User: An aspartate sits among exposed hydrophobic side chains on the helices of this HEAT repeat domain-containing protein from Actinokineospora. How does a nanobody engage that surface?

Target: MDDKSRAELLGIVRRGEVVSATDALLCIVLNEPDNRWVEQVVLECLEAGKTEAVRQLAVTCVGHIVRLHGELVDSRLRRKLDEYAKDPTYAGLVEAARDDIEVYERRGPF

Starting nanobody: EVQLVESGGGLVQAGGSLRLSCAASGFTLSLAIAYWYRQAPGKEREWVAAILRDGRTNYADSVKGRFTISRDNSKNTVYLQMNSLKPEDTAVYYCNVLKFNEDGTLSMYWGQGTQVTVSS

The predicted pose of the binder on its target:
């Protein structure tokens, strides 16, 4: 995506109502090839997402990142999954994301 | 009870077309995010398309221009129109939805899948 589209979508993720914010987050995760930037957006939602739906979608997006890119670069994403696993509202979504990580994660050269 | 039932798969010759359906019951599909995924034998399951609640669509590069995701709210059904099919499109196709609950949470549901086979 170009810089204007990224900035516009990120603004909606941060300040939009539930429908708009979740649609914008998913649009970023599915369309942006820069997985490091995508990971930062998802991490922000996990840490500071305004609504439960945004935080829940962000958990599923960790799985989407690994399915699309084969890796998680930022270790904080796994730590946030571990934290959310303790909350019954998120536990099922965390298990789905962990299943995706287990199936799709590629090993590095070492 | 929430259910997703895929249909419309089958055997088709290369260059042909198929239309997959995912009929939802137990919730209003227009209020959900819907996806199509596929999994070919011996391969990872891959995302194919998404339709967002505002109607925006997104596609994997491998299907862009050939496949169209759409929704018919009157039938509570999501479709995948597949044109110009290739043998590499052979896979089980899955419907996946994120349903928004009244309490502001999400629930995830998968269909059972429908087989698409494209012969050369």
């Amino acid at each position: 995506m170009d810089d204007k589209s990224r900035a516009e979508l990120l603004g909606i993720v941060r300040r939009g109502e539930v429908v708009s914010a979740t649609d914008a987050l998913l649009c970023i995760v599915l369309n942006e090839p820069d997985n490091r930037w995508v990971e930062q957006v998802v991490l922000e939602c996990l840490e500071a997402g305004k609504t439960e739906a945004v935080r829940q979608l962000a958990v599923t997006c960790v799985g989407h990142i690994v399915r699309l890119h084969g890796e998680l670069v930022d270790s904080r994403l796994r730590r946030k999954l571990d934290e959310y696993a303790k909350d019954p509202t998120y536990a099922g979504l965390v298990e789905a994301a962990r299943d995706d990580i287990e199936v799709y994660e590629r090993r590095g050269p070492f | 009870e929430v259910q997703l039932v895929e249909s419309g798969g089958g055997l088709v010759q290369a260059g042909g077309s198929l239309r997959l359906s995912c009929a939802a019951s137990g919730f209003t599909l227009s209020l959900a995010i819907a996806y199509w995924y596929r999994q070919a034998p011996g391969k990872e399951r891959e995302w194919v398309a998404a339709i967002l609640r505002d109607g925006r669509t997104n596609y994997a590069d491998s299907v862009k221009g050939r496949f169209t995701i759409s929704r018919d709210n009157s039938k509570n059904t999501v479709y995948l129109q597949m044109n110009s099919l290739k043998p590499e499109d052979t896979a089980v196709y899955y419907c996946n939805v994120l349903k928004f609950n009244e309490d502001g949470t999400l629930s995830m549901y998968w269909g059972q899948g429908t087989q698409v086979t494209v012969s050369s």

Expert: Numbering runs sequentially along each chain, not by an antibody scheme. That aspartate, target Asp23, forms a salt bridge with the binder's CDR2 Arg53. In CDR1, Ile33 rests on target Leu26, while CDR3 covers target Val18, Thr22, Glu52, Ala53, Gln56, Leu57 and Leu93. Every structure and binding effect here is computed, not measured.

User: The first candidate changes the binder with Tyr35Val in CDR1 and Asp54Tyr in CDR2. What happens?

Expert: The pair is predicted to destabilize the complex severely. Tyr35 grazes target Leu26, Leu57 and His64, and Asp54 grazes target Asp23. Valine may be too short to reach, but the candidate has no reliable pose, so its contacts are unknown.

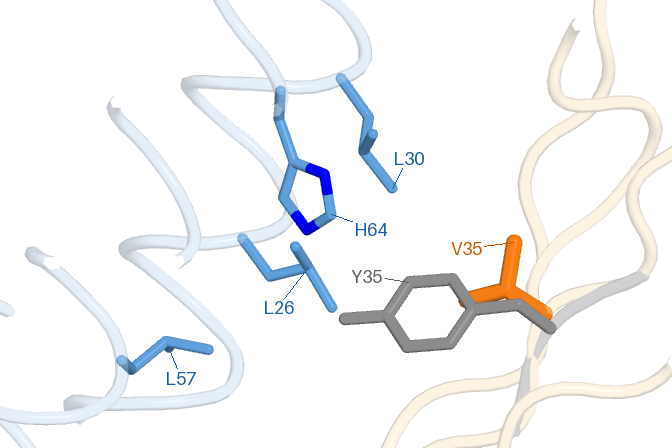
Tyr35Val overlaid on the incumbent's pose near target Leu26, Leu57 and His64, with the old side chain gray, the new orange and target residues blue. The close-ups each come from a single predicted structure, whose polar contacts are dashed; the text counts only contacts that most of the models share.

User: What about Leu52Lys and Asp54Tyr in CDR2, with Leu106Val in CDR3?

Expert: Strong destabilization is predicted, with no dependable pose. Leu52 lies lightly against target Asp23 and Cys27. Leu106 packs against target Ala53, Gln56 and Leu57, with a backbone hydrogen bond to Gln56, and valine may underfill that space.

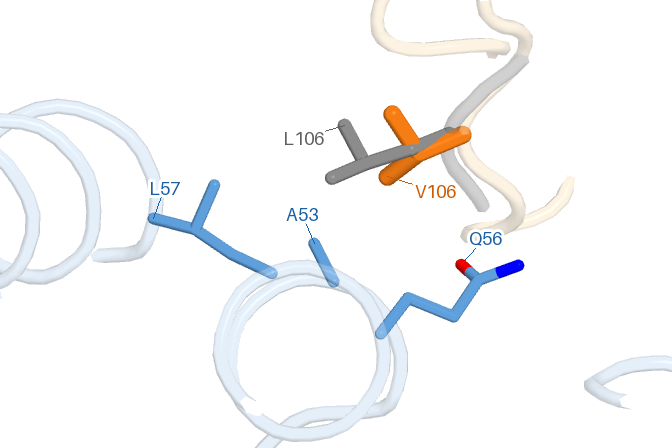
Leu106Val overlaid near target Ala53, Gln56 and Leu57.

User: And Tyr35Leu, Leu52Gln and Arg53Tyr?

Expert: These are predicted to destabilize the complex greatly, leaving its geometry uncertain. Arg53 leans on target Val19 and pairs with Asp23, a salt bridge that neutral tyrosine cannot make.

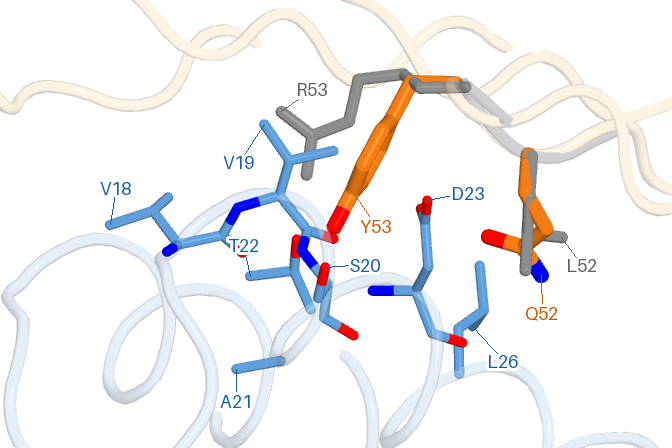
Arg53Tyr and Leu52Gln overlaid near target Val19, Asp23 and Leu26.

User: How do Tyr35His, CDR2 Asn58Glu and CDR3 Leu98Met fare?

Expert: The prediction is a far less stable complex, without a clear binding mode. Asn58 only brushes target Asn31, and Leu98 target Leu57 and Thr60. Such light contacts do not explain the loss.

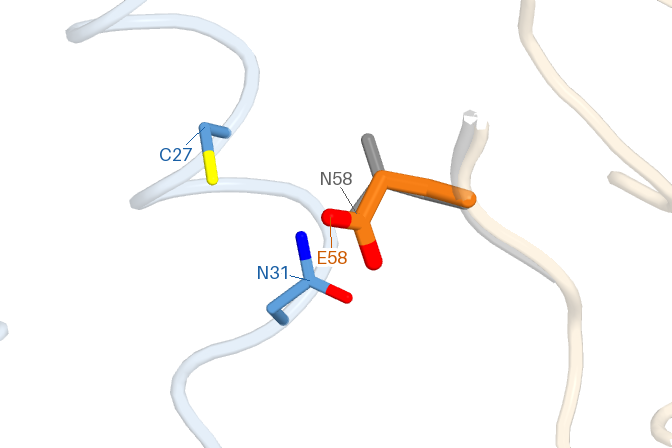
Asn58Glu overlaid near target Cys27 and Asn31.

User: Suppose the replacements are Asp54Ser, CDR2 Arg56Lys and Leu106Arg?

Expert: They are predicted to destabilize the complex sharply, and no convincing pose emerges. Binder Arg56 has no steady contact to lose. A charge replacing Leu106 beside hydrophobic target Leu57 seems the likelier problem.

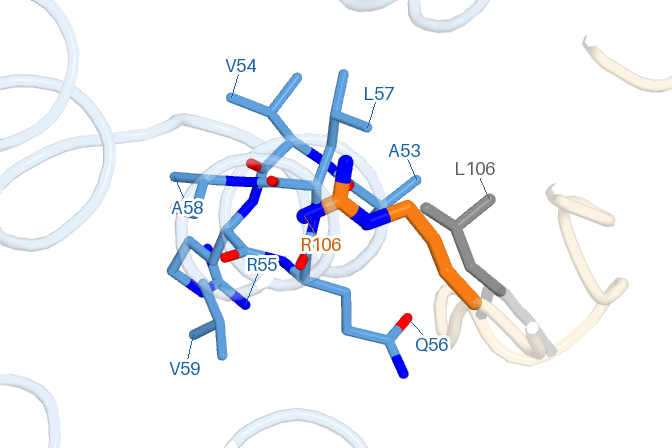
Leu106Arg overlaid near target Ala53, Gln56 and Leu57.

User: What of Tyr35Phe with Thr105Tyr and Leu106Ala in CDR3?

Expert: Heavy destabilization is expected, with the nanobody's placement unresolved. Thr105 rests on target Glu52. Tyrosine adds bulk there, while alanine removes most of Leu106's packing surface, and either could matter.

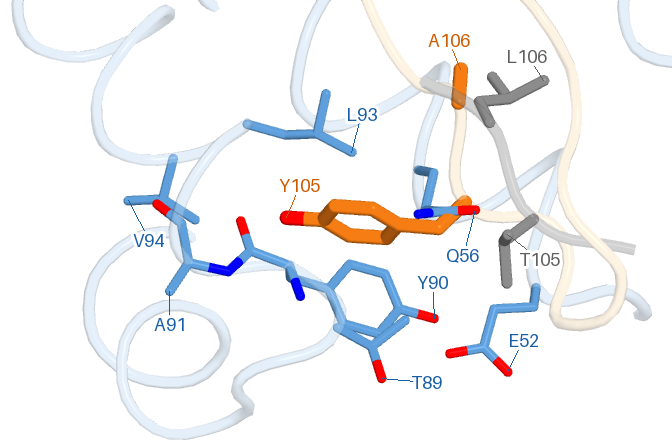
Thr105Tyr and Leu106Ala overlaid near target Glu52, Gln56 and Leu93.

User: And CDR2 Ala50Ser with Leu98Phe?

Expert: This candidate is predicted to destabilize the complex markedly and lacks a trustworthy pose. Ala50 just reaches target Leu30. Serine adds polarity beside that leucine, and phenylalanine might crowd target Leu57 and Thr60.

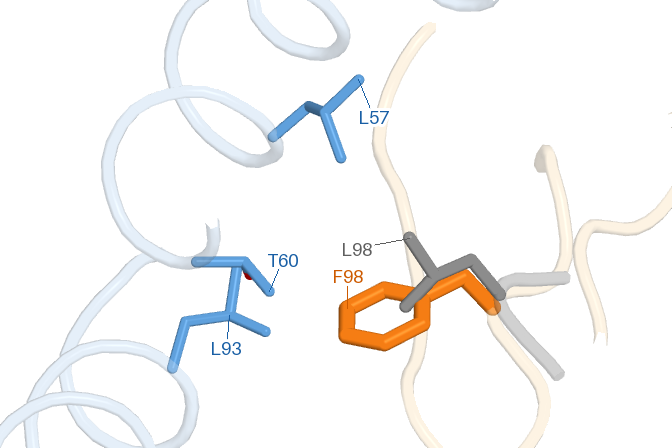
Leu98Phe with target Leu57, Thr60 and Leu93.

User: What do Phe100Gly and Gly104Asn do in CDR3?

Expert: They make the predicted complex much less stable, with no settled orientation. Glycine removes the ring that covers target Val18 and Thr22. Gly104 shares a backbone-to-backbone hydrogen bond with target Ala53, and a side chain could disturb the loop's shape.

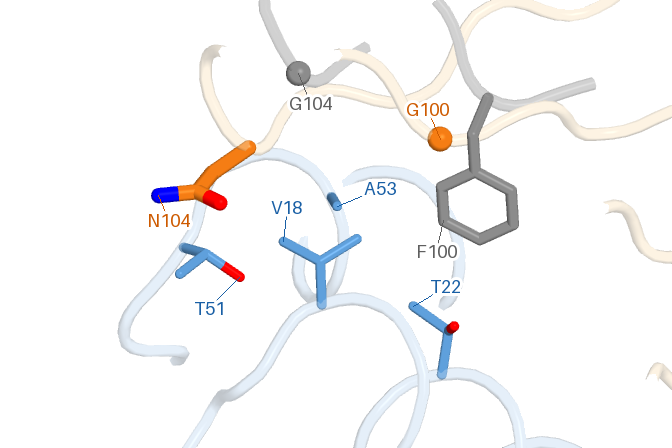
Gly104Asn and Phe100Gly with target Val18, Thr22 and Ala53.

User: How about Tyr35Arg, Arg53Pro and Arg56Leu?

Expert: A large destabilization is predicted, and the pose is unreliable. Arginine brings charge near target Leu26 and Leu57, while proline removes the salt bridge to target Asp23 and constrains the backbone. Both are plausible causes.

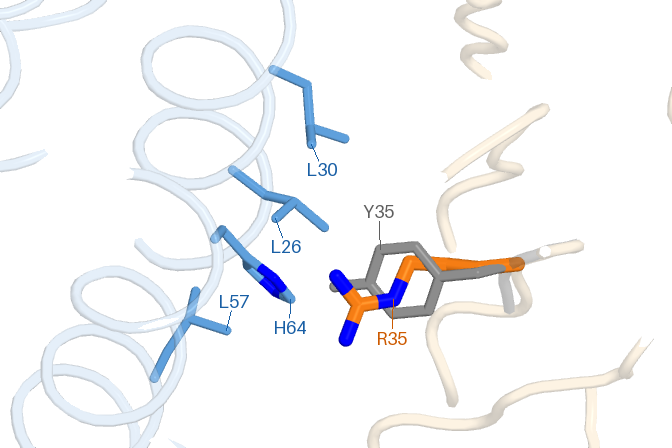
Tyr35Arg overlaid near target Leu26, Leu57 and His64.

User: What follows from Asp54Tyr with Leu106Tyr?

Expert: Together they are predicted to destabilize the complex badly, leaving the new contacts uncertain. Tyrosine may fit poorly where Leu106 meets target Ala53, Gln56 and Leu57, although Asp54Tyr could equally be responsible.

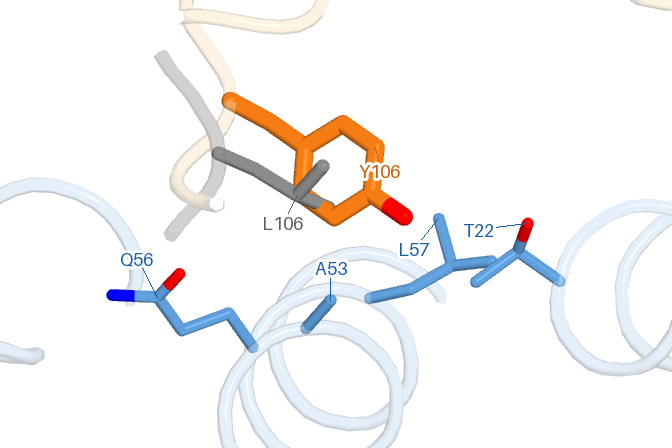
Leu106Tyr with target Ala53, Gln56 and Leu57.

User: And Asp54Leu, Asn58His and CDR3 Ser107His?

Expert: This set is predicted to stabilize the complex and becomes the incumbent. Where Asp54 only skimmed target Asp23, Leu54 packs against Val19 and Asp23, with a backbone hydrogen bond to the latter. Removing an acid beside another acid plausibly helps. His58 extends a faint touch on target Asn31 into packing across Cys27, Leu30 and Asn31. Position 107 makes no steady contact before or after.

Elsewhere, Arg53 trades its salt bridge for a backbone hydrogen bond to target Asp23, and Leu106 gains target Leu93. Phe100 loses target Val18, and Gly104 its bond to target Ala53. No single replacement can take the credit.

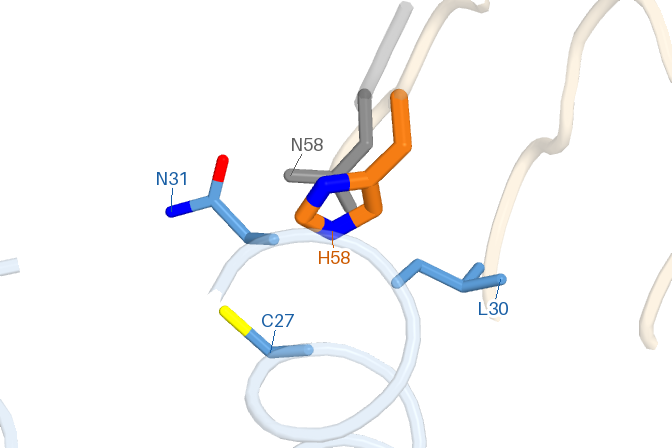
Asn58His with target Cys27, Leu30 and Asn31.

User: On that incumbent, what do Leu98Asp and Gly104Pro do?

Expert: They are predicted to destabilize the complex substantially, and no firm pose remains. Leu98 skims target Leu57 and Thr60, and Gly104 skims target Glu52, Ala53 and Gln56. Proline might distort the loop, but the two effects are not separated.

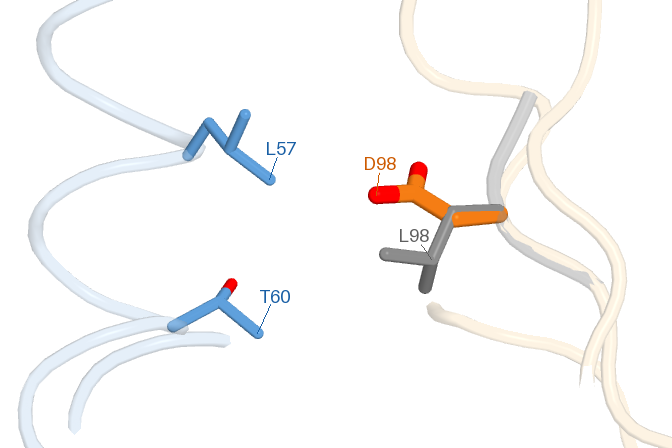
Leu98Asp overlaid near target Leu57 and Thr60.

User: What about Arg53Tyr, Leu54Gln and His58Leu?

Expert: Predicted stability drops steeply, and the arrangement becomes doubtful. Arg53 now hydrogen-bonds to target Thr22 as well as Asp23, a network tyrosine may not reproduce. Glutamine also puts polarity against target Val19, and leucine removes the ring over target Cys27 and Leu30.

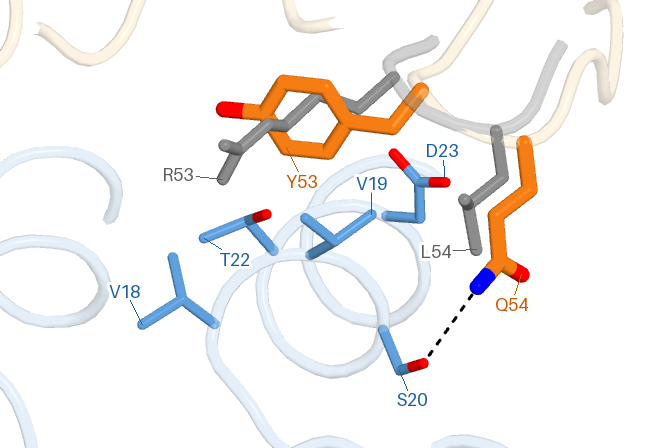
Arg53Tyr and Leu54Gln with target Val19, Thr22 and Asp23.

User: And Ile33Leu, His58Arg and Gly104Ala?

Expert: Pronounced destabilization is predicted, without a credible pose. Leucine shifts the branch point of the side chain resting on target Leu26. Flexible, charged arginine may cover target Cys27 and Leu30 less well than a ring, and alanine restricts the loop's backbone.

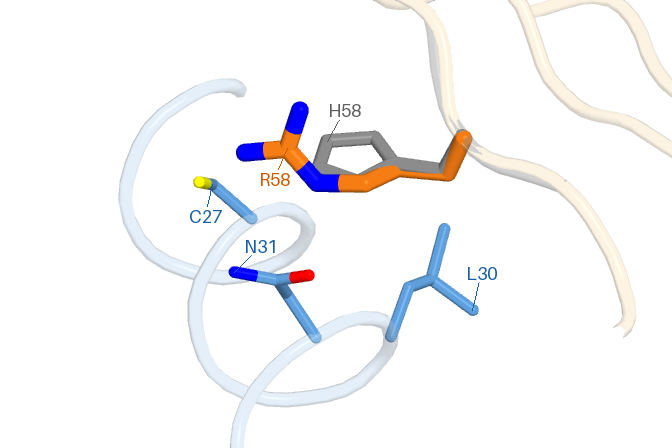
His58Arg overlaid near target Cys27, Leu30 and Asn31.

User: How does Tyr35Gly with Ala50Val compare?

Expert: It is predicted to destabilize the complex considerably, with no well-defined pose. The incumbent's Tyr35 hydrogen-bonds to target His64, which glycine cannot reach. Valine adds bulk beside target Leu30, but evidently does not compensate.

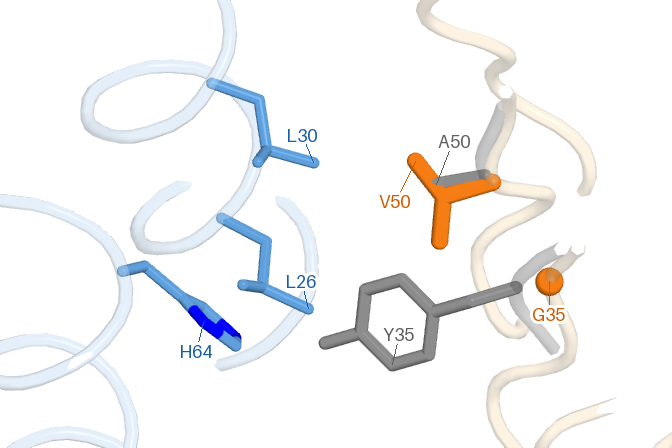
Tyr35Gly and Ala50Val overlaid near target Leu26, Leu30 and His64.

User: What comes of His58Tyr with Leu98Asp?

Expert: The pair is predicted to stabilize the complex greatly and becomes the incumbent. Tyr58 covers the same target Cys27, Leu30 and Asn31 as histidine, perhaps more fully with its larger ring. Asp98, like leucine, only grazes target Leu57 and Thr60. Meanwhile, Ile33 gains packing on target Leu57, and Tyr35 on target Leu26 and His64, suggesting a closer fit.

Neither replacement is isolated. Still, aspartate is tolerated at 98 here, which points toward Gly104Pro as the cause of the earlier loss.

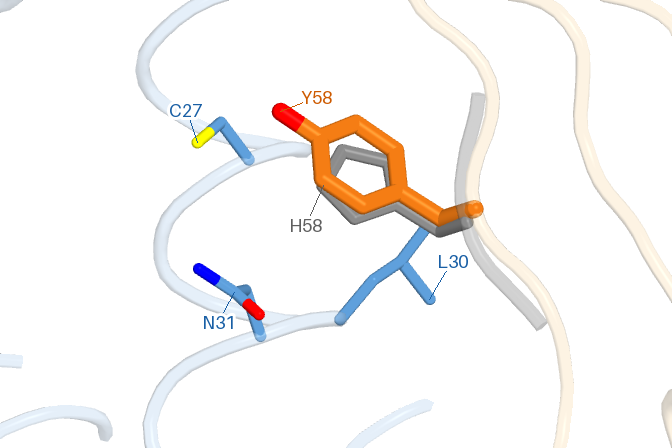
His58Tyr with target Cys27, Leu30 and Asn31.

User: And Leu52Trp, Arg53Tyr and Thr105Gln?

Expert: A major destabilization is predicted, with the binding mode undetermined. Leu52 now packs against target Asp23 and Leu26, where tryptophan may be too large. Arg53's side-chain interactions are again at stake, as is Thr105's packing on target Gln56.

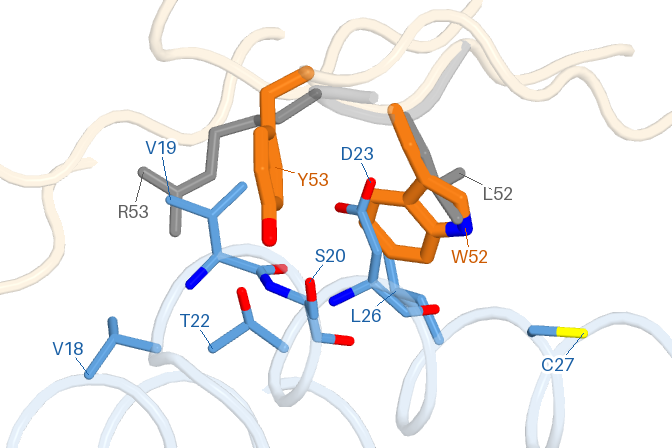
Leu52Trp and Arg53Tyr overlaid near target Thr22, Asp23 and Leu26.

User: Which design is best overall?

Expert: The one carrying Asp54Leu, Asn58Tyr, Leu98Asp and Ser107His. It has a confidently modelled interface and is predicted to form a far more stable complex than the starting nanobody.

Final nanobody: EVQLVESGGGLVQAGGSLRLSCAASGFTLSLAIAYWYRQAPGKEREWVAAILRLGRTYYADSVKGRFTISRDNSKNTVYLQMNSLKPEDTAVYYCNVDKFNEDGTLHMYWGQGTQVTVSS

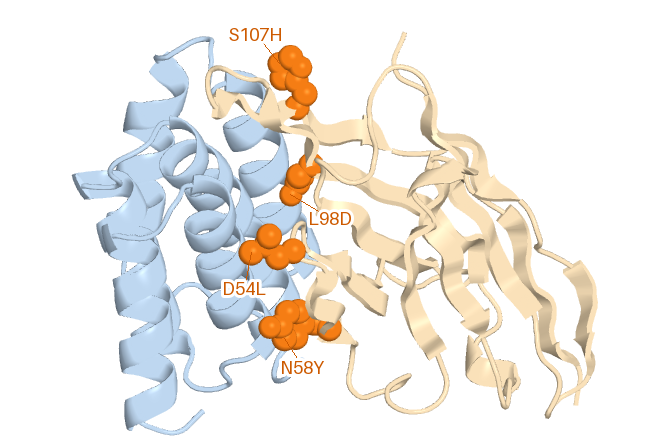
The final complex, with the target pale blue, the binder pale orange and side chains that differ from the start as orange spheres.

User: What does this target want from a binder?

Expert: The predictions favor hydrophobic coverage of its helices, supported by hydrogen bonds. In CDR2, that means leucines at 52 and 54 around target Asp23, Arg53 bonding to target Thr22 and Asp23, and an aromatic ring at 58 over target Cys27, Leu30 and Asn31. Ile33 and Tyr35 cover target Leu26, while Phe100, Leu106 and Met108 span the patch around target Leu57 and Leu93.

The unchanged framework also takes part. Tyr37 hydrogen-bonds to target Arg67, Arg45 forms a salt bridge with target Asp100, Glu44 meets target Val103 and Tyr104, and Trp47 packs against target Leu30 and Leu68.

The predictions disfavor replacing binder Tyr35, Leu52, Arg53, Gly104 or Leu106, or putting tyrosine at 54. Because those replacements always come in combinations, each warning is tentative on its own.